# Designing an antibody Fv against a peptidoglycan endopeptidase

The target is a peptidoglycan endopeptidase from Sphingomonadaceae.

Target sequence: MTEIVVAARALVGVRFRLHGRDPAHGLDCIGLVALALGRTAPGGYGLRGGDPARVAAALAEAGLVAAPAQDPQPGDILLMRPGAAQLHLGVRTATGLIHADAALGRVVERPGPIPWEVIGSWRRLF

Starting Fv, with heavy chain (HC) and light chain (LC) each numbered sequentially: VH: QVQLVQSGAEVKKPGASVKVSCKAFGYTFTKYEIHWVRQAPGQGLEWVGWIQPNSGITNYAQKFQGRVTMTRDTSISTAYMELSRLRSDDTAVYYCAREEVNQPKIDIWGQGTMVTVSS VL: DIQMTQSPSSVSASVGDRVTIACRASESVNNNVNWYQQRPGKAPQLLIYAASTLDSGVPSRFSGSGSGTDFTLTINSLQPEDFATYYCQQNKGTPDTFGGGTKLEIK

Predicted complex (target, then binder):
């Protein structure tokens, strides 16, 4: 089990808050991933109408490398497309996904197949 | 059987503090959030806050911020709520209740703890 | 904070009646609404979660509906044990908030 998954799993149950970066007050998907990576995410940065290339650049700056689609691993950071103008981030686990679910209003661990198109995935090698 | 058992009734003077306990039985304590909800006599339900026993992360209703502290001891499966600087309008029954985080619902409530604040 | 406005505040009804209780959220909560029954002197008990899903062991005469901002609890064919106070609650946003309650009285 990677440190990223352990950190993300500790945040399951934290309430959702758009632009949220503090688990006591709430997190969005960017805040969740930043905390799972042990990093600070920029405030106000959103994924609505966002550019996948900018997300990829931010993950590369965090020291992650692109992960091969045929070799998924727990701890991979997933960039997903739940809607035509929407991007979403989550943490792959052995059995599914940890993500900040805006519809349920909290960070959840969801078992089973990834429910949205995966645009890319990234991995921390250390 | 799954249950939450709370500490007994308390009578306090204004300005004092009270600490209510909530012991969990029959389930894995760290897999559920604990909510605290109070009910003044003849009144409705008022959310006080929650604690996640696994992490210790808390969130409090703004009305109680600065006066309430929620803690837990995972070794004895017990959650605590402490309310300070009590005043007469804090007189209420205080409930703890558990919520499943991955399919949110508050399904089990403690029996309630009456806290009476009087001079 | 998300306000939950519950109506009516009280209702008188007879055994066998159908009763409908409404709850409105000040902003969309999707389907994140729960309904509770509280008998006098007792803790609340969960009836319905996710707006419309009956909790295990709840009689089928209870039903919930709605999404977004408008929600309804319906009790078909009231029984003597149903005379209690009913609360809605949203659990999408923090703080979680309850409706003001509906007292269901016999007669």
């Amino acid at each position: 089990m990677t440190e990223i998954v352990v950190a993300a799993r500790a945040l399951v149950g934290v309430r959702f808050r758009l632009h949220g970066r503090d688990p006591a007050h709430g997190l969005d998907c960017i805040g969740l991933v930043a905390l799972a990576l042990g990093r600070t995410a920029p405030g106000g940065y959103g994924l609505r109408g966002g550019d996948p290339a900018r997300v990829a650049a931010a993950l590369a700056e965090a020291g992650l490398v692109a992960a091969p689609a045929q070799d998924p691993q727990p701890g991979d950071i997933l960039l997903m497309r739940p809607g035509a103008a929407q991007l979403h981030l989550g943490v792959r686990t052995a059995t599914g996904l940890i993500h900040a679910d805006a519809a349920l209003g909290r960070v959840v661990e969801r078992p089973g197949p990834i429910p949205w198109e995966v645009i890319g995935s990234w991995r921390r090698l250390f | 059987q799954v249950q939450l058992v709370q500490s007994g009734a308390e009578v306090k003077k204004p300005g004092a503090s009270v600490k209510v306990s909530c012991k969990a039985f029959g389930y894995t304590f760290t897999k559920y959030e604990i909510h605290w909800v109070r009910q003044a006599p003849g009144q409705g339900l008022e959310w006080v806050g929650w604690i996640q026993p696994n992490s210790g992360i808390t969130n409090y209703a703004q009305k109680f911020q600065g006066r309430v502290t929620m803690t837990r001891d995972t070794s004895i499966s017990t959650a605590y709520m402490e309310l300070s600087r009590l005043r007469s309008d804090d007189t209420a029954v205080y409930y703890c209740a558990r919520e499943e985080v991955n399919q949110p619902k508050i399904d089990i409530w403690g029996q309630g703890t009456m806290v009476t604040v009087s001079s | 904070d998300i306000q939950m406005t519950q109506s009516p505040s009280s209702v008188s009804a007879s055994v066998g009646d159908r009763v409908t209780i409404a709850c409105r959220a000040s902003e969309s909560v999707n389907n994140n609404v729960n309904w509770y029954q509280q008998r006098p002197g007792k803790a609340p008990q969960l009836l319905i979660y996710a707006a419309s899903t009956l909790d295990s062991g709840v009689p089928s005469r209870f039903s919930g509906s709605g999404s977004g901002t408008d929600f309804t609890l319906t009790i078909n064919s009231l029984q003597p044990e149903d005379f209690a106070t009913y609360y809605c609650q949203q659990n999408k946003g923090t703080p979680d908030t309850f409706g003001g309650g509906t007292k269901l009285e016999i007669k």

All structures and outcomes here are predictions, and none rests on a binding measurement.

## CDR-L3 and the target's arginines

Trial 1, LC Asn91→Val, ranks lower than the starting design, which remains the parent. The backbone of LC Asn91 hydrogen-bonds to target Arg106. Valine could in principle keep that bond, but the variant cannot be placed reliably on the target, so the cause is unclear.

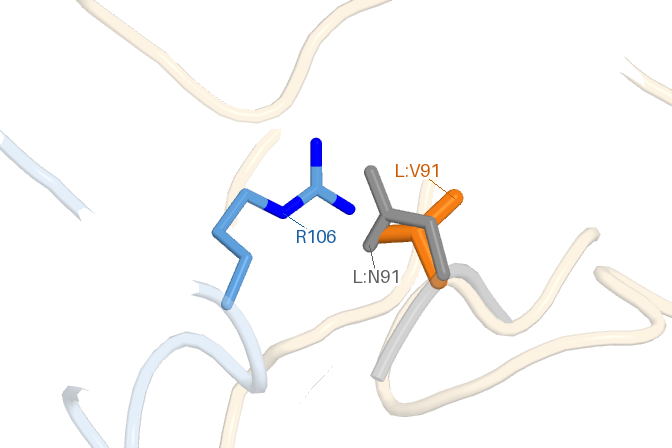
LC Asn91→Val overlaid on the parent's pose near target Arg106, with the old side chain gray, the new one orange and target residues blue. The close-ups each come from a single predicted structure, whose polar contacts are dashed; some don't hold up in repeat predictions, and the text doesn't count them.

Trial 2, LC Thr94→Leu, gives a better predicted binder and becomes the parent. Threonine only grazes target Arg15, whereas leucine rests against it, probably because the longer side chain reaches the arginine's hydrocarbon stem. Elsewhere, HC Ile57 gains contact with target Ala24, and HC Glu33 loses its salt bridge to target Arg15.

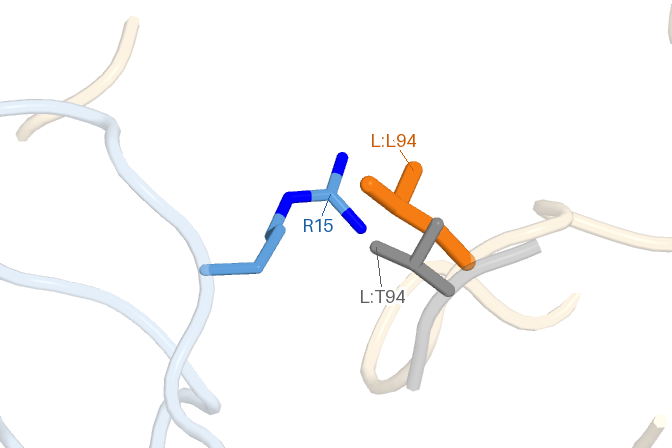
LC Thr94→Leu beside target Arg15.

In trial 3, LC Asn91→Arg ranks far lower than the parent. No dependable binding mode emerges to show what becomes of the backbone bond to target Arg106. A long, positive side chain may be unwelcome so near the target's arginines, although charge cannot explain the valine result.

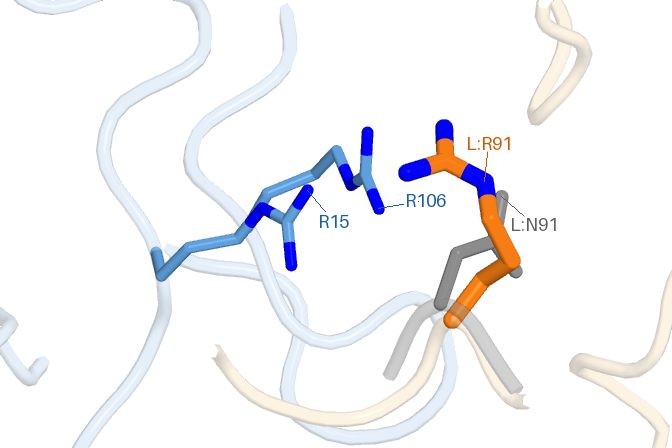
LC Asn91→Arg overlaid on the parent's pose, with target Arg15 and Arg106.

## CDR-H1 and CDR-H2 along the target's backbone

Trial 4, HC Asn59→Arg, yields a much poorer predicted binder. The asparagine, in CDR-H2, hydrogen-bonds to the backbone of Ala24 in a target loop. Arginine may be too long to reproduce that bond, but the variant's placement is too uncertain to tell.

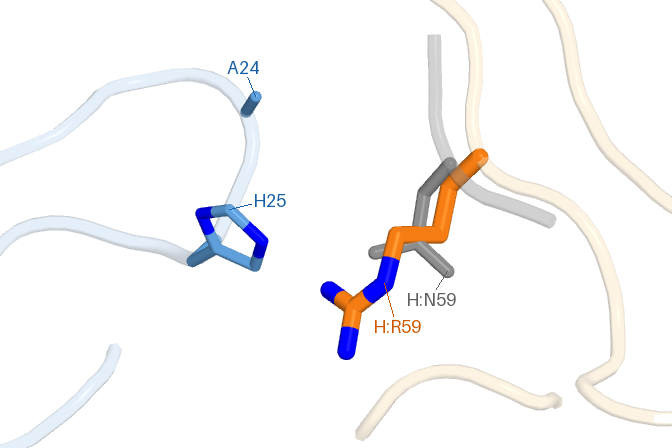
HC Asn59→Arg near target Ala24 and His25.

Trial 5 combines HC Gln52→Asn with LC Asn91→Val and ranks far lower. In the parent, HC Gln52 hydrogen-bonds to the backbone of target Val12, and LC Asn91 bonds to target Arg106; the variant has no trustworthy pose. The shorter amide might fail to reach the backbone, but the valine is already unfavorable in trial 1, and their shares cannot be separated.

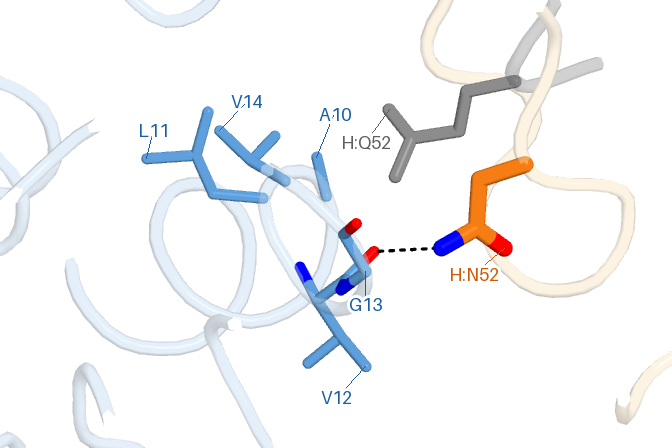
HC Gln52→Asn with target Ala10 through Val14.

With HC Gln52→Tyr, trial 6 is a far poorer predicted binder. Its position on the target is unresolved, so no replacement for the bond to target Val12 can be identified. Both substitutions are consistent with a site that needs glutamine's particular reach and slim polar tip.

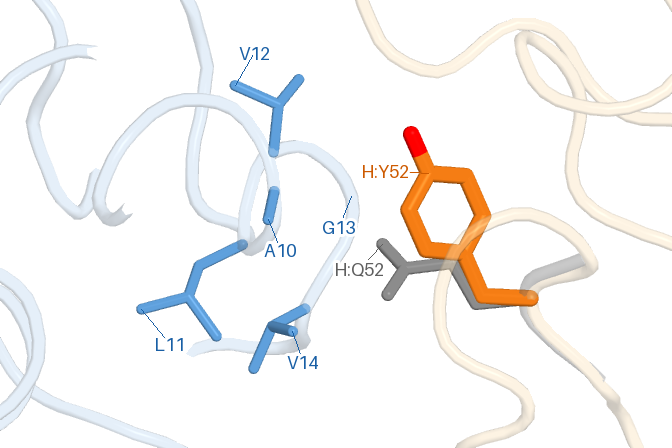
HC Gln52→Tyr overlaid on the parent's pose, with target Ala10 through Val14.

Trial 7, HC Glu33→Leu, ranks higher and is carried forward. Both side chains lie against target Gly13 from CDR-H1. The glutamate lacks its original salt bridge in this parent, so leucine plausibly preserves the contact without the cost of burying an unpaired charge.

HC Trp50 also gains contact with target Val14, and HC Ser55 meets target Ala10 and hydrogen-bonds to its backbone. In exchange, LC Asn30 and LC Asn32 lose their bonds to the backbone of target Ala103, and LC Asn32 loosens from target Leu104.

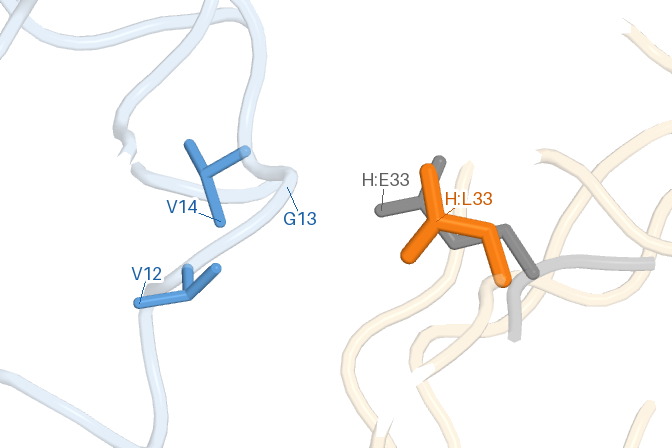
HC Glu33→Leu with target Val12, Gly13 and Val14.

## Target Arg15 and the nearby helix

In trial 8, LC Leu94→Glu makes a poorer predicted binder. Glutamate keeps leucine's contact with target Arg15 and adds a salt bridge. HC Ile57 gains contact with target Val14, but the backbone of LC Asn91 loses a hydrogen bond it makes to target Arg15 in this parent. The new charge pair may not repay the cost of stripping water from a carboxylate.

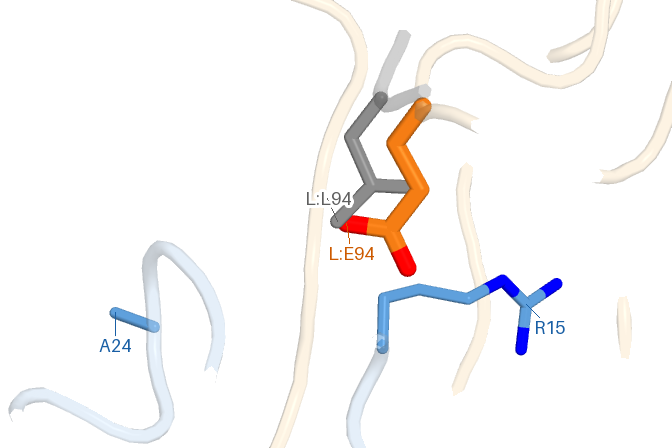
LC Leu94→Glu with target Arg15 and Ala24.

Trial 9, HC Asn54→Phe, ranks lower. The asparagine, in CDR-H2, only brushes Arg9 and Ala10 on the target's helix, while the ring settles against both. HC Trp50 gains contact with target Gly13, and HC Gln52 and LC Asn32 bond to the backbones of target Arg9 and Ala103, respectively. These added contacts do not explain the drop.

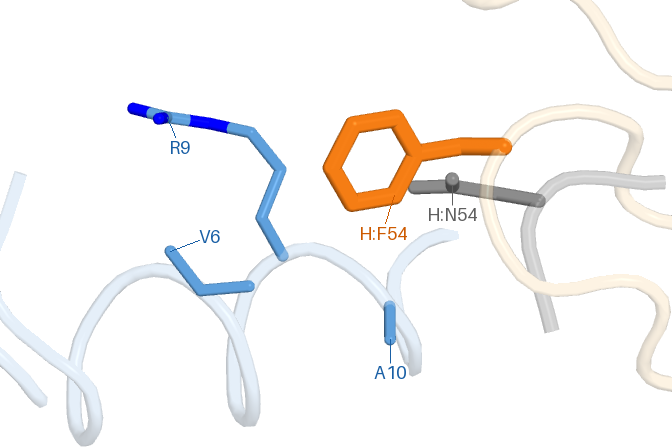
HC Asn54→Phe with target Val6, Arg9 and Ala10.

## Around the target's Ala102–Leu104 loop

Trial 10 pairs HC Asn102→Lys with LC Asn91→Tyr and is a much poorer predicted binder. In the parent, HC Asn102 of CDR-H3 lightly touches target Leu104, Val108 and Glu109, and the LC Asn91 backbone bonds to target Arg15 and Arg106. The variant finds no convincing orientation. Either the added positive charge or the bulky ring could be responsible.

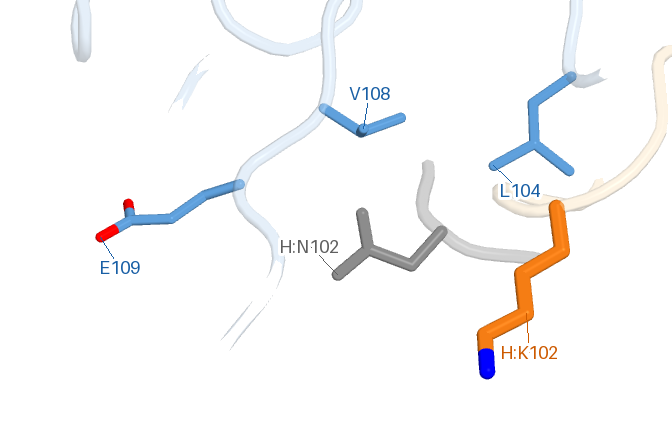
HC Asn102→Lys with target Leu104, Val108 and Glu109.

LC Asn32→Val ranks higher in trial 11 and becomes the parent. The asparagine, in CDR-L1, by now only skims target Ala103 and Leu104, whereas valine sits against the leucine. A small nonpolar group likely suits that neighbor better than an unpaired amide. LC Asn30 recovers its bond to target Ala103, and HC Trp50 and HC Ile57 gain contact with target Gly13 and Val14, respectively. LC Asn91 loses its backbone bond to target Arg15.

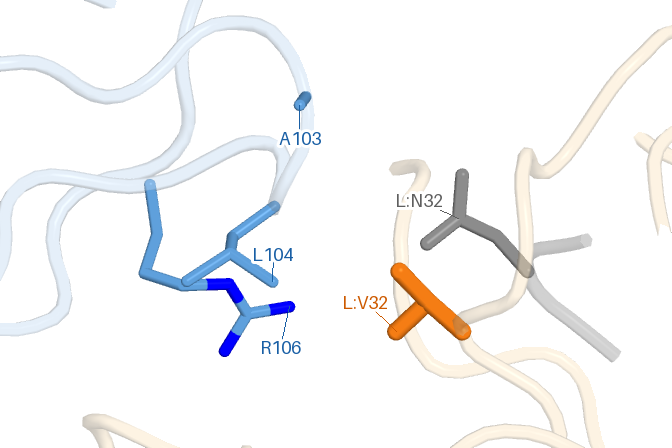
LC Asn32→Val with target Ala103, Leu104 and Arg106.

Trial 12 combines HC Asn54→Phe with LC Lys92→Tyr and is a better predicted binder, so both mutations are kept. The phenylalanine turns a glancing contact with the helix into packing against target Val6, Arg9 and Ala10. In CDR-L3, where lysine rests on target Ala103, tyrosine covers target Leu104 and Gly105 and hydrogen-bonds to the backbone of target Ala102. HC Ile57 loses contact with target Val14.

Tyrosine's flat ring and hydroxyl seem suited to a nonpolar stretch with accessible backbone. Trial 9 hints that it drives the gain, but the parent differs and tyrosine is not tested alone, so the credit belongs to the pair.

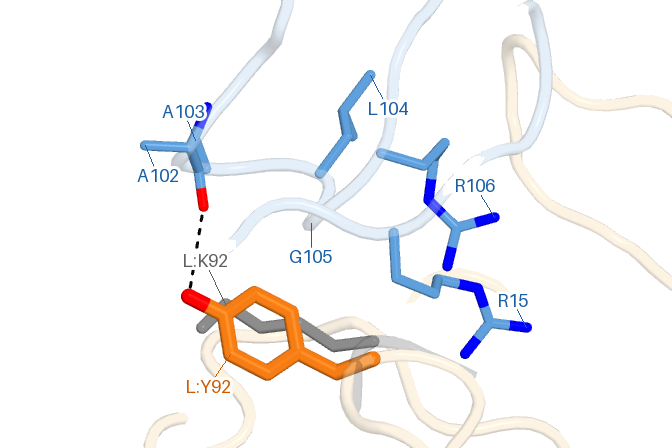
LC Lys92→Tyr with target Arg15 and Ala102 through Arg106.

## Where HC and LC meet target Gly13, Arg15 and Arg106

Trial 13, HC Trp50→Asp with LC Asn91→Glu, ranks lower. Tryptophan's contact with target Gly13 and Val14 gives way to a salt bridge from aspartate to target Arg15. The glutamate swaps a backbone bond for a salt bridge with target Arg106. HC Ile57 picks up target Val14 and Pro23, but HC Gln52 loses its bond to target Arg9, and HC Val101 leaves target Arg106. Together, the charge pairs appear to be worth less than the packing and hydrogen bonds they displace.

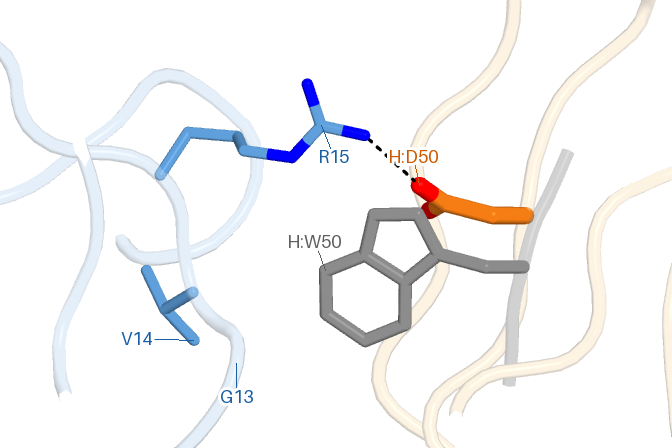
HC Trp50→Asp with target Gly13, Val14 and Arg15.

In trial 14, HC Leu33→Tyr and LC Leu94→Phe give a far poorer predicted binder. Tyrosine retains contact with target Gly13 and hydrogen-bonds to the backbone there and at target Val12. Phenylalanine gives up leucine's contact with target Arg15 and scarcely reaches target Ala24.

HC Glu99 gains a salt bridge to target Arg15, and HC Ile57 meets target Val14 and Pro23. At the helix, however, HC Gln52 and HC Phe54 lose their hold on target Arg9, and HC Ser55 loses its bond to target Ala10. The larger rings may shift the Fv, though neither can be singled out.

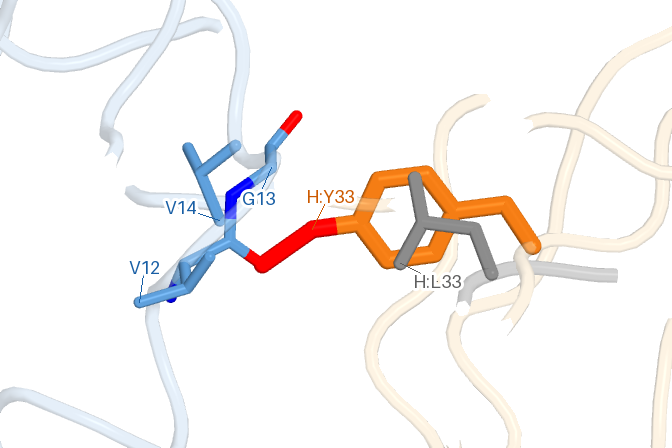
HC Leu33→Tyr with target Val12, Gly13 and Val14.

Trial 15, HC Pro104→Ala, ranks about level with the parent and is not kept. The proline, in CDR-H3, leans on target Arg106, while alanine makes only faint contact with it and target Leu104. Target Arg15 gains a salt bridge from HC Glu99 and a hydrogen bond from LC Asn91, which may offset the lost packing.

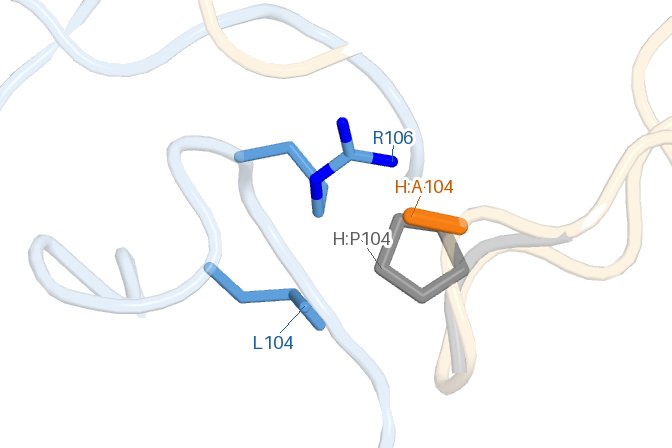
HC Pro104→Ala with target Leu104 and Arg106.

## The whole interface

The best design comes from trial 12 and carries HC Glu33→Leu, HC Asn54→Phe, LC Asn32→Val, LC Lys92→Tyr and LC Thr94→Leu. It ranks far higher than the start, and its interface is predicted with confidence.

Final Fv: VH: QVQLVQSGAEVKKPGASVKVSCKAFGYTFTKYLIHWVRQAPGQGLEWVGWIQPFSGITNYAQKFQGRVTMTRDTSISTAYMELSRLRSDDTAVYYCAREEVNQPKIDIWGQGTMVTVSS VL: DIQMTQSPSSVSASVGDRVTIACRASESVNNVVNWYQQRPGKAPQLLIYAASTLDSGVPSRFSGSGSGTDFTLTINSLQPEDFATYYCQQNYGLPDTFGGGTKLEIK

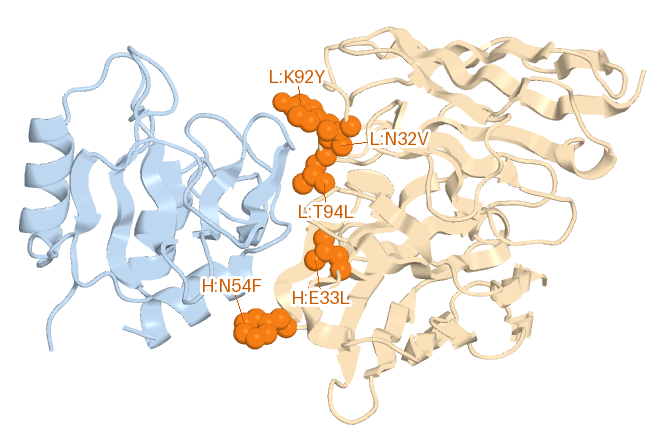
The final complex, with the target pale blue, the Fv pale orange and side chains that differ from the start as orange spheres.

The predictions favor modestly sized nonpolar side chains against the target's loops: HC Leu33 on target Gly13, LC Leu94 on target Arg15 and LC Val32 on target Leu104. HC Trp50 and HC Val101 add packing around target Gly13. The rings of HC Phe54 on the helix and LC Tyr92 near target Leu104 are favored together, while the phenylalanine alone is disfavored in an earlier parent.

The favored design also keeps polar side chains that bond to the target's backbone: HC Gln52 and HC Ser55 around target Ala10, HC Asn102 at target Glu109 and LC Asn30 at target Ala103. Its salt bridges come from acids present at the start, HC Glu99 with target Arg106 and LC Asp96 with target Arg15.

The predictions argue against replacing LC Asn91 or HC Gln52, putting arginine in place of HC Asn59, or enlarging HC Leu33 and LC Leu94 to aromatics together. They also disfavor the extra acids tried beside the target's arginines, even when those form salt bridges.